# Notebook: a nanobody on the edge of bacterial uL24

The surface covered here is a shallow patch where strands and loops of the target meet. It is built mostly from small residues (threonine, alanine, glycine, serine), with a few larger polar ones at its rim. The target is the large ribosomal subunit protein uL24 from Bacteria, possibly only one domain of it, and the binder is a nanobody, a single antibody domain that makes contact mainly through three loops, CDR1 to CDR3. All structures and binding effects below are computed predictions; none has been measured.

Target, uL24: MYKRVKIRKGDTVKVIAGGNKGKTGTVMQVLRKDDRVLVENVNMVTKHVKPSPANPQGGIEKKEAPIHISNVMVVDASGNATRIGRRRGDDGKLVRYSKKSDQSLN

Starting nanobody: QVQLVESGGGLVQAGGSLRLSCAASGSISSLLIMGWYRQAPGKERELVAAILVRSGSTYYADSVKGRFTISRDNAKNTVYLQMNSLKPEDTAVYYCAAGENIGEYDYWGQGTQVTVSS

The two are predicted to dock like this:
């Protein structure tokens, strides 16, 4: 049970600290072991790819590097960066909600 | 590059219901948010409801919460606004809007009139 990491793949997040502050993107992957996320087109780094059978020439590629979850906030459908709460829905299951708008997240 | 076409507006008595539809076409893969705005005569356009395309998370203005429901049909790229328990104050032109960035709506429909009579 991963209570600390409330961010899910598919969430829209805004970067709130560091060199990518202010950028917005979709969460591609949650790296739960490290409390980090990959955000589409955010925190791009240059990788030197060595030649291999799959890529005989190698070269230079740009990839998303992980961002710690403390440096991002989920953006709700009102357009605001928000913290996430959890509460029981009508069916008794826990659902995420925006603490800013007090409305449910999916 | 994105076109939005609304339908479902009309005249209804107070307490009644309407369902608005908004079909999106074109270069829709980059959309992050879709929503409904409304504008009554002499008033500023206001956000009524929105849905994040990827997560399905929704937002409602306080004036419509509990009465209106926004939903999306991914297969049809269509967003709906189910409007229940309508009040005369809900009378407005309703606009479908969509955006490629949070807090910005780049594409707008032509609007559909909703009139709620006493």
């Amino acid at each position: 049970m991963y209570k600390r990491v409330k961010i899910r793949k598919g969430d829209t997040v805004k970067v709130i600290a560091g060199g990518n502050k202010g950028k917005t993107g979709t969460v591609m992957q949650v790296l739960r072991k490290d409390d980090r996320v990959l955000v589409e087109n955010v925190n791009m780094v240059t990788k030197h790819v060595k030649p291999s059978p799959a890529n005989p020439q190698g070269g230079i590629e740009k990839k998303e590097a992980p961002i710690h979850i403390s440096n991002v906030m989920v953006v709700d459908a009102s357009g605001n960066a928000t913290r996430i709460g959890r509460r029981r829905g009508d069916d008794g299951k826990l659902v995420r909600y925006s603490k800013k708008s007090d409305q449910s997240l999916n | 590059q994105v076109q939005l076409v609304e339908s479902g507006g009309g005249l209804v008595q107070a307490g009644g219901s309407l369902r608005l539809s908004c079909a999106a076409s074109g270069s829709i893969s980059s959309l992050l948010i879709m929503g409904w705005y409304r504008q009554a005569p002499g008033k500023e356009r206001e956000l009524v409801a929105a849905i994040l395309v990827r997560s399905g998370s929704t937002y409602y203005a306080d004036s419509v919460k509990g009465r209106f429901t926004i939903s999306r049909d991914n297969a049809k790229n269509t967003v709906y606004l189910q409007m229940n328990s309508l009040k005369p104050e809900d009378t407005a032109v309703y606009y479908c809007a969509a955006g490629e960035n949070i807090g910005e709506y780049d594409y707008w429909g032509q609007g559909t009139q909703v009139t709620v009579s006493s």

Residues are numbered sequentially along each chain, so nanobody numbers may differ from antibody schemes.

In the starting model, the binder's I33, A50, L52 and Y59 gather around the target's A77. I102, in CDR3, packs against the target's T12, V75 and G79. At the rim, the binder's R54 forms a salt bridge with the target's E40, while G56 and S57 hydrogen-bond to the target's N106. Each round changes the best design so far, called the baseline.

## Round 1: A50L

Should A50L be made, predicted recognition of uL24 will deteriorate sharply. A50 sits in CDR2, its small methyl group packed on the target's A77. With L50 the model no longer settles on a dependable placement. Leucine is much larger than alanine, and the likely reason is that this close contact has no room for it. The baseline keeps A50.

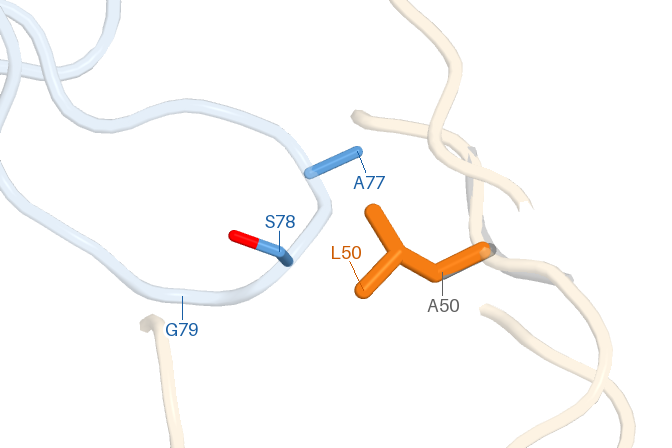
A50L beside the target's A77, S78 and G79, with the old side chain gray, the new one orange and the target blue; the variant is laid onto the earlier design's pose. In every panel, a dashed line is a polar contact in that particular model; some don't hold up in repeat predictions, and the text doesn't count them.

## Round 2: I102V

For binding to uL24, I102V is predicted to be strongly beneficial. I102, in CDR3, packs on the target's T12, V75 and G79. V102 keeps V75 and G79, gives up T12 and picks up T24, which its backbone also hydrogen-bonds. Nearby, the binder's L32 now packs on T24, and the side chain of N101 hydrogen-bonds to T24, including its backbone. Valine is slightly smaller than isoleucine but just as greasy, which may let CDR3 settle closer to T24. V102 joins the baseline.

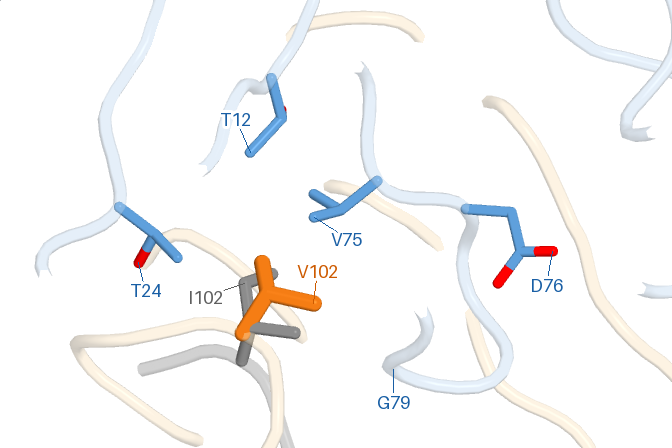
I102V beside the target's T12, T24, V75, D76 and G79.

## Round 3: V102L

I'd call V102L a loser for binding the target, with a large predicted drop. V102 touches T24, V75 and G79 on the target, and its backbone hydrogen-bonds to T24. L102 packs on T12 and V75 only. The backbone bond goes, and so do the T24 contacts of the binder's L32 and N101. Leucine is as hydrophobic as valine, so its extra size is the likelier problem. The baseline keeps V102.

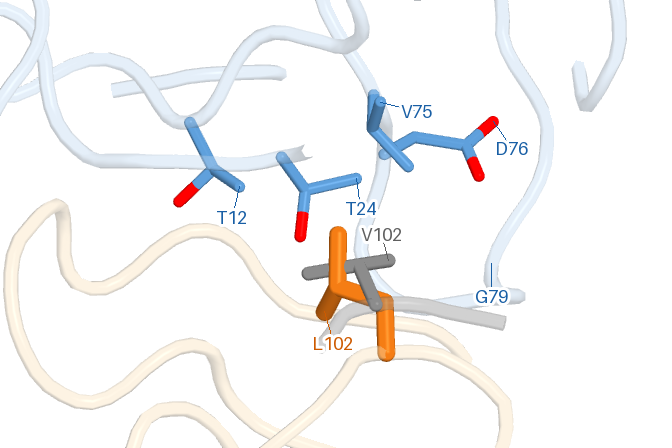
V102L beside the target's T12, T24, V75, D76 and G79.

## Round 4: Y59L

Flag on Y59L: large predicted affinity loss. Y59, in CDR2, spreads its ring over four target residues: A77, S78, S101 and Q103. With L59 the model finds no pose it can trust. Leucine is hydrophobic but lacks the broad aromatic ring and the hydroxyl, so it probably cannot cover the same mix of small and polar residues. Y59 stays in the baseline.

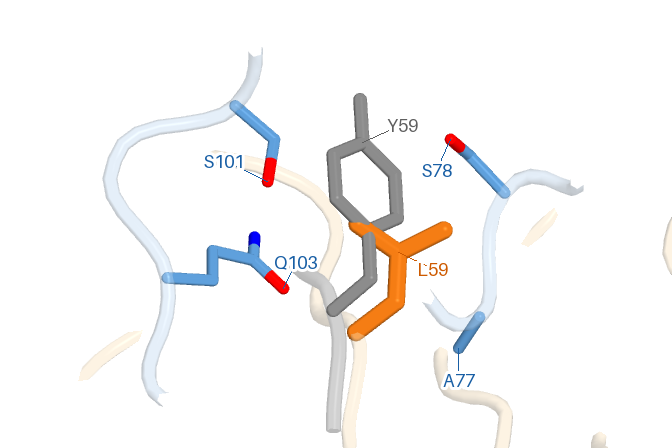
Y59L beside the target's A77, S78, S101 and Q103.

## Round 5: R54L

Should R54L be made, recognition of the target is expected to deteriorate badly. R54 lies in CDR2, where it packs on the target's T26 and pairs its positive charge with the negative E40. L54 cannot form that salt bridge, and the predicted complex loses its definition. Leucine also puts a bulky greasy group beside a threonine and an acid, so the lost charge and the new side chain are both suspects; this round cannot separate them. The baseline keeps R54.

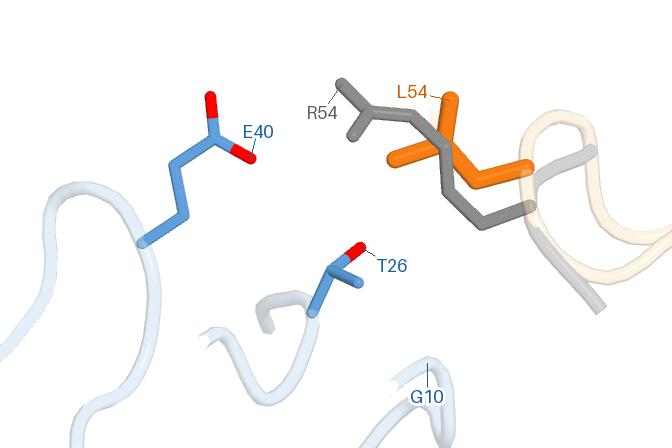
R54L beside the target's G10, T26 and E40.

## Round 6: G56I

For binding to uL24, G56I is predicted to be detrimental, by a plain margin. G56 has no side chain, and its contribution is a backbone hydrogen bond to the target's N106. I56 only grazes S104 and N106, and that bond is gone. The neighboring S55 loses its own backbone bond to N106, S57 swaps its bond to the N106 backbone for one to the A77 backbone, and A50 no longer packs on A77. Isoleucine branches right next to the backbone, and that bulk may push this stretch of CDR2 out of place. G56 remains.

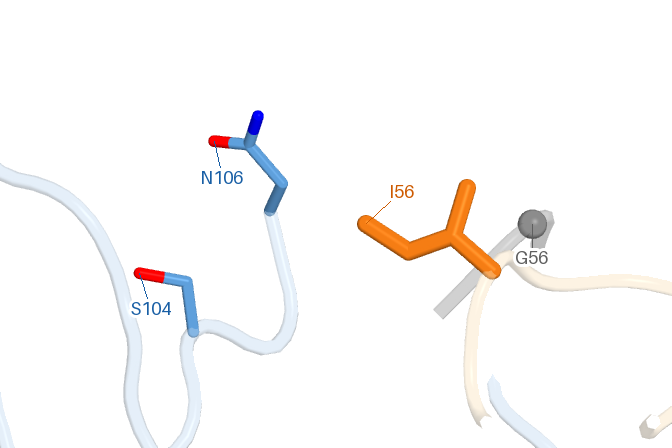
G56I beside the target's S104 and N106.

## Round 7: G56M

I'd call G56M neutral for binding the target, as far as the model can tell. The backbone bond from position 56 to the target's N106 is there with glycine and still there with methionine. Methionine's side chain is long but unbranched near the backbone, which may be why the bond survives, and it adds no contact of its own. With nothing gained, the baseline keeps G56.

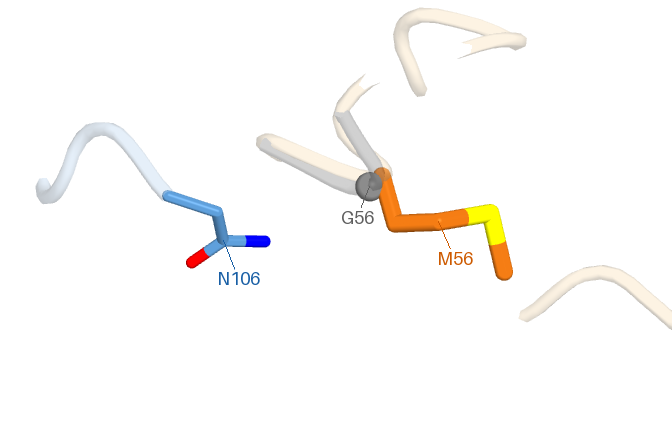
G56M beside the target's N106.

## Round 8: S57G, E100R and V102H

Flag on S57G, E100R and V102H together: large predicted affinity loss. In the baseline, S57 hydrogen-bonds through its side chain to the N106 backbone, E100 has only a glancing contact with T24, and V102 packs on T24, V75 and G79. With all three changed, the model commits to no particular arrangement. Glycine cannot supply the serine's side-chain bond, and histidine is larger and more polar than valine, so either could contribute, but the round does not isolate a cause. All three mutations are dropped.

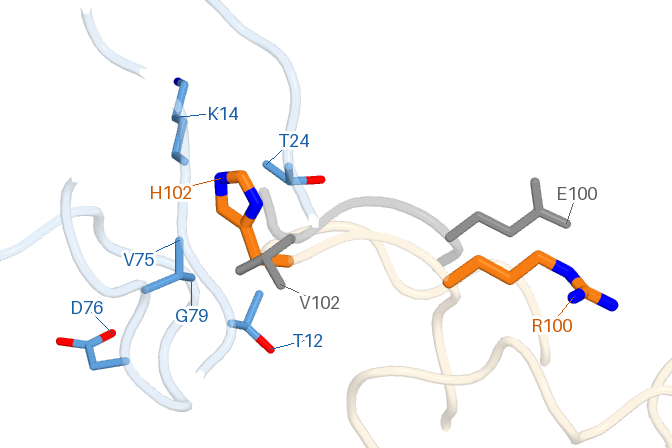
V102H and E100R beside the target's T12, K14, T24, V75, D76 and G79.

## Round 9: Y59K, V102D and Y105P

Should Y59K, V102D and Y105P be made together, predicted recognition of uL24 will deteriorate heavily. Y59 covers A77, S78, S101 and Q103, V102 fills the spot by T24, V75 and G79, and Y105 in CDR3 just brushes A77. The triple mutant gives no reliable interface. Lysine has no aromatic ring, and aspartate places a charge where a hydrophobic group was packed; both are plausible contributors, though their shares are unknown. The baseline is unchanged.

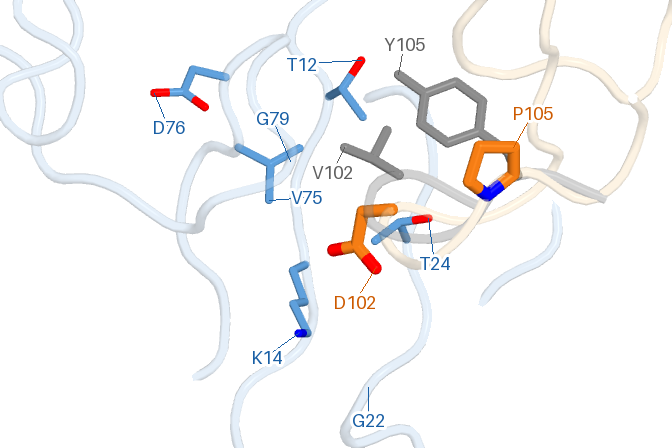
V102D and Y105P beside the target's T12, K14, G22, T24, V75, D76 and G79, with the variant laid onto the earlier design's pose.

## Round 10: V102F

For binding to the target, V102F is predicted to be severely detrimental. V102 nestles against T24, V75 and G79 of uL24 while its backbone bonds to T24. Once F102 takes its place, the model cannot position the binder with any confidence. Phenylalanine is hydrophobic too, so greasiness alone does not satisfy this site; its large ring is probably too big. V102 stays.

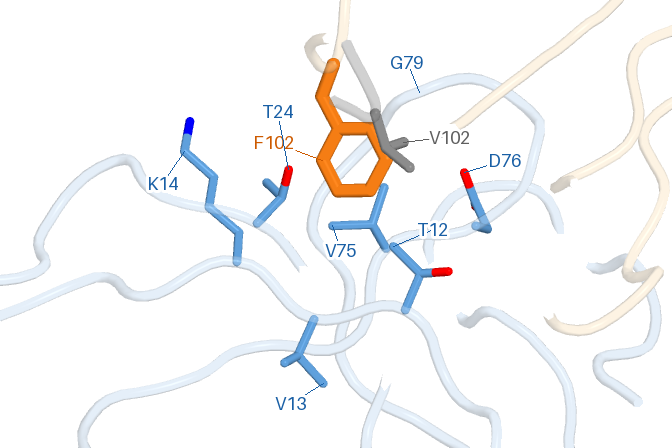
V102F beside the target's T12, V13, K14, T24, V75, D76 and G79.

## Round 11: L32D, S57T and V102Y

I'd call the set L32D, S57T and V102Y a loser for binding the target, and the predicted loss is large. L32, in CDR1, packs on the target's T24, S57 bonds to the N106 backbone, and V102 holds T24, V75 and G79. None of these contacts can be placed confidently in the variant. D32 exchanges a greasy side chain for a charged one, and Y102 brings a bulky ring; either may hurt. T57 keeps a hydroxyl, but its own effect is hidden by the others. The baseline carries on without them.

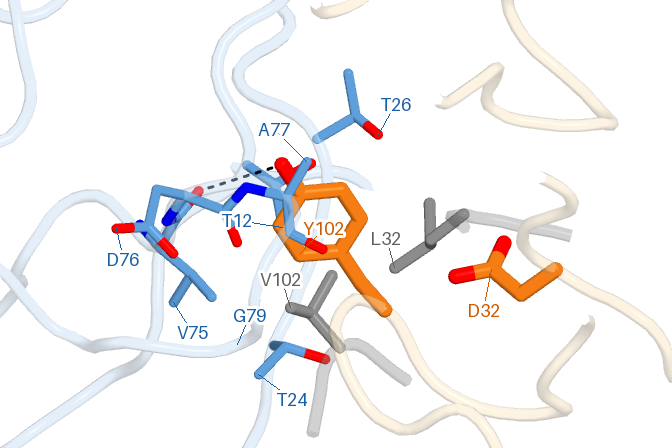
V102Y and L32D beside the target's T12, T24, T26, V75, D76, A77 and G79.

## Round 12: L32V, I33L and A50L

Flag on L32V, I33L and A50L together: large predicted affinity loss. L32 packs on the target's T24, while I33 and A50 both pack on A77. The combined variant yields no settled pose. A50L alone brought a similar fall in round 1, so it may be enough to explain this one; L32V and I33L, both modest changes between hydrophobic residues, cannot be judged here. The baseline keeps L32, I33 and A50.

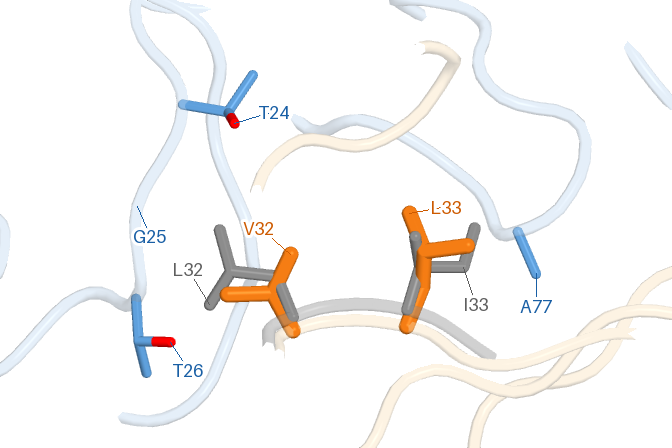
L32V and I33L beside the target's T24, G25, T26 and A77, with the variant laid onto the earlier design's pose.

## Round 13: I51V

Should I51V be made, recognition of the target is predicted to improve, by a plain margin. I51 is in CDR2 and makes only marginal contact with the target's A77. V51 does the same, and no other contact changes. The contacts therefore do not explain the gain. V51 enters the baseline.

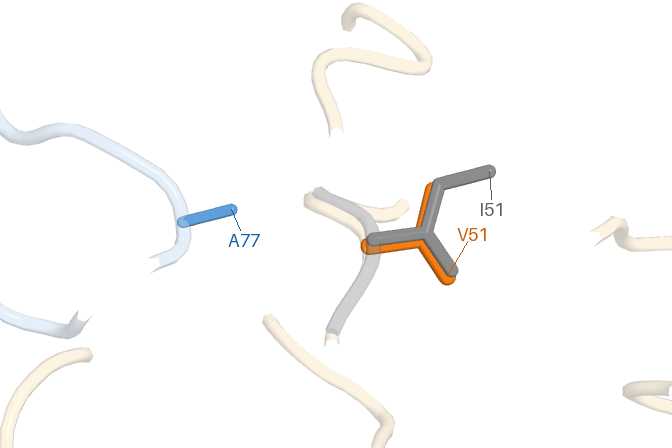
I51V beside the target's A77.

## Round 14: R54A, G99S and E100R

For binding to uL24, R54A, G99S and E100R together are predicted to be beneficial, again plainly. A54 gives up the salt bridge to the target's E40 yet still packs on T26. In CDR3, S99, like G99, has no steady contact with the target, and R100 touches T24 as lightly as E100 did. Elsewhere, the binder's L32 adds G25 and L52 adds T12, while N101 loses its bond to the T24 backbone. Alanine's small side chain may let the loops sit closer, but the gain belongs to the set, not to any one mutation. All three are carried forward.

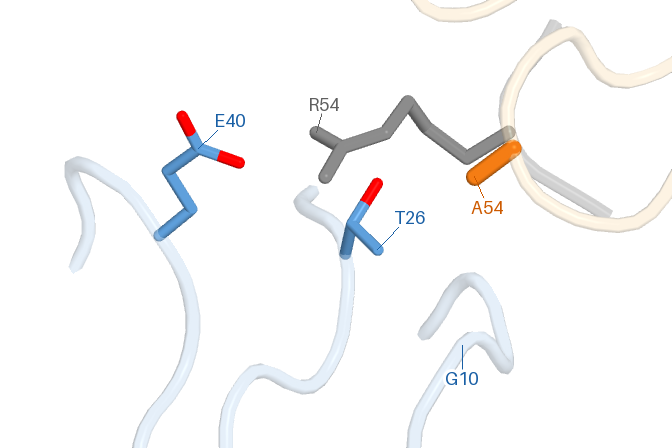
R54A beside the target's G10, T26 and E40.

## Round 15: A54G

I'd call A54G a loser for binding the target, with a plain predicted loss. A54 packs its methyl group on the target's T26; G54 only skims G10 and T26. There are gains nearby: the backbone of S55 hydrogen-bonds to the backbone of G10, and the binder's K65 packs on Q103. They do not make up the difference. Glycine lacks the methyl group and makes the loop more flexible, and either could be the reason. The baseline keeps A54.

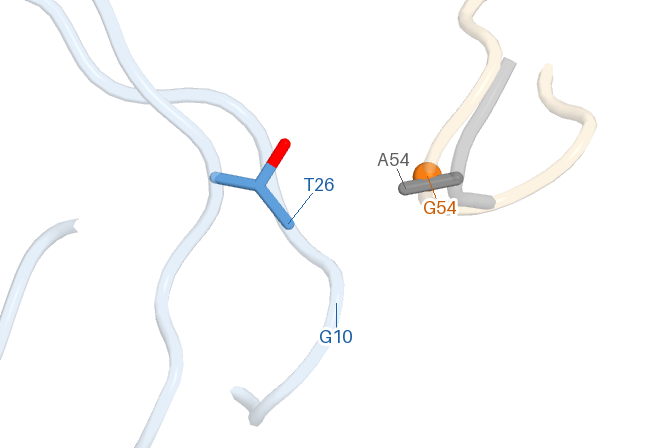
A54G beside the target's G10 and T26.

## Round 16: S57F

Flag on S57F: large predicted affinity loss. S57 packs on the target's L105 and hydrogen-bonds through its side chain to the N106 backbone. F57 leaves the model without a convincing pose. Phenylalanine cannot make that hydrogen bond, and its ring is far bulkier than serine; both probably count against it. S57 stays.

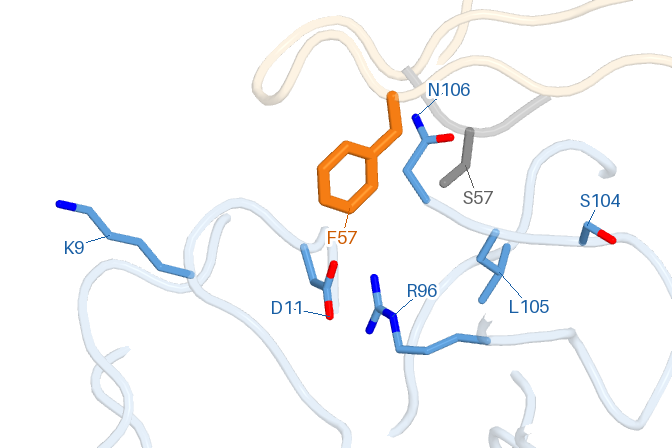
S57F beside the target's K9, D11, R96, S104, L105 and N106.

## Round 17: R100H

Should R100H be made, predicted recognition of uL24 will continue essentially unaltered. R100 merely brushes the target's T24, and H100 has no steady contact at all. The binder's K65 gains packing on Q103, with no visible benefit. A side chain that does so little at the interface can probably be exchanged cheaply. The baseline keeps R100.

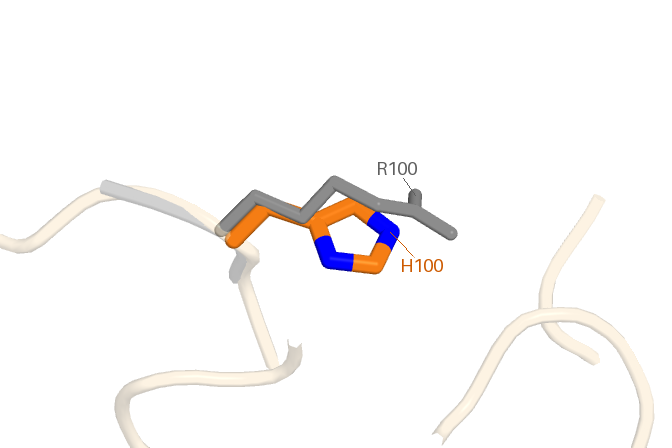
R100H, with no target residue close enough to be drawn.

## The design that stands

The best design carries I51V, R54A, G99S, E100R and I102V, and is predicted to bind far better than the starting nanobody.

Final nanobody: QVQLVESGGGLVQAGGSLRLSCAASGSISSLLIMGWYRQAPGKERELVAAVLVASGSTYYADSVKGRFTISRDNAKNTVYLQMNSLKPEDTAVYYCAASRNVGEYDYWGQGTQVTVSS

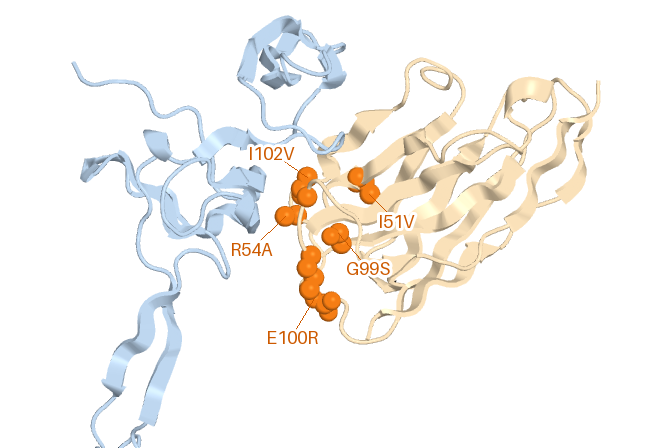
The whole final complex, with the target pale blue, the binder pale orange and the side chains that differ from the start shown as orange spheres.

## What this target wants from a binder

The predictions favor a close fit to small residues. Position 102 matters most clearly: valine, small and hydrophobic, suits the spot by T24, V75 and G79. Isoleucine is predicted to be weaker, and leucine and phenylalanine fail there on their own. Histidine, aspartate and tyrosine appear only in failed combinations, so the case against them is less certain.

Around A77, the predictions favor alanine at 50 and the broad, partly polar ring of tyrosine at 59. Leucine fails at both. L32, I33 and L52 supply hydrophobic contact nearby, but no round tests any of them alone.

At the N106 end, position 57 favors a small side chain that can hydrogen-bond. Phenylalanine fails there, while glycine and threonine remain unresolved. Position 56 works through its backbone: glycine serves, methionine is tolerated, and branched isoleucine is best avoided.

By T26, position 54 favors alanine over glycine, and leucine does badly in place of arginine. The salt bridge to E40 looks dispensable, since the set that removes it improves the prediction, though its partner mutations may have helped. Position 100 tolerates arginine or histidine, so effort is better spent on the tightly packed positions.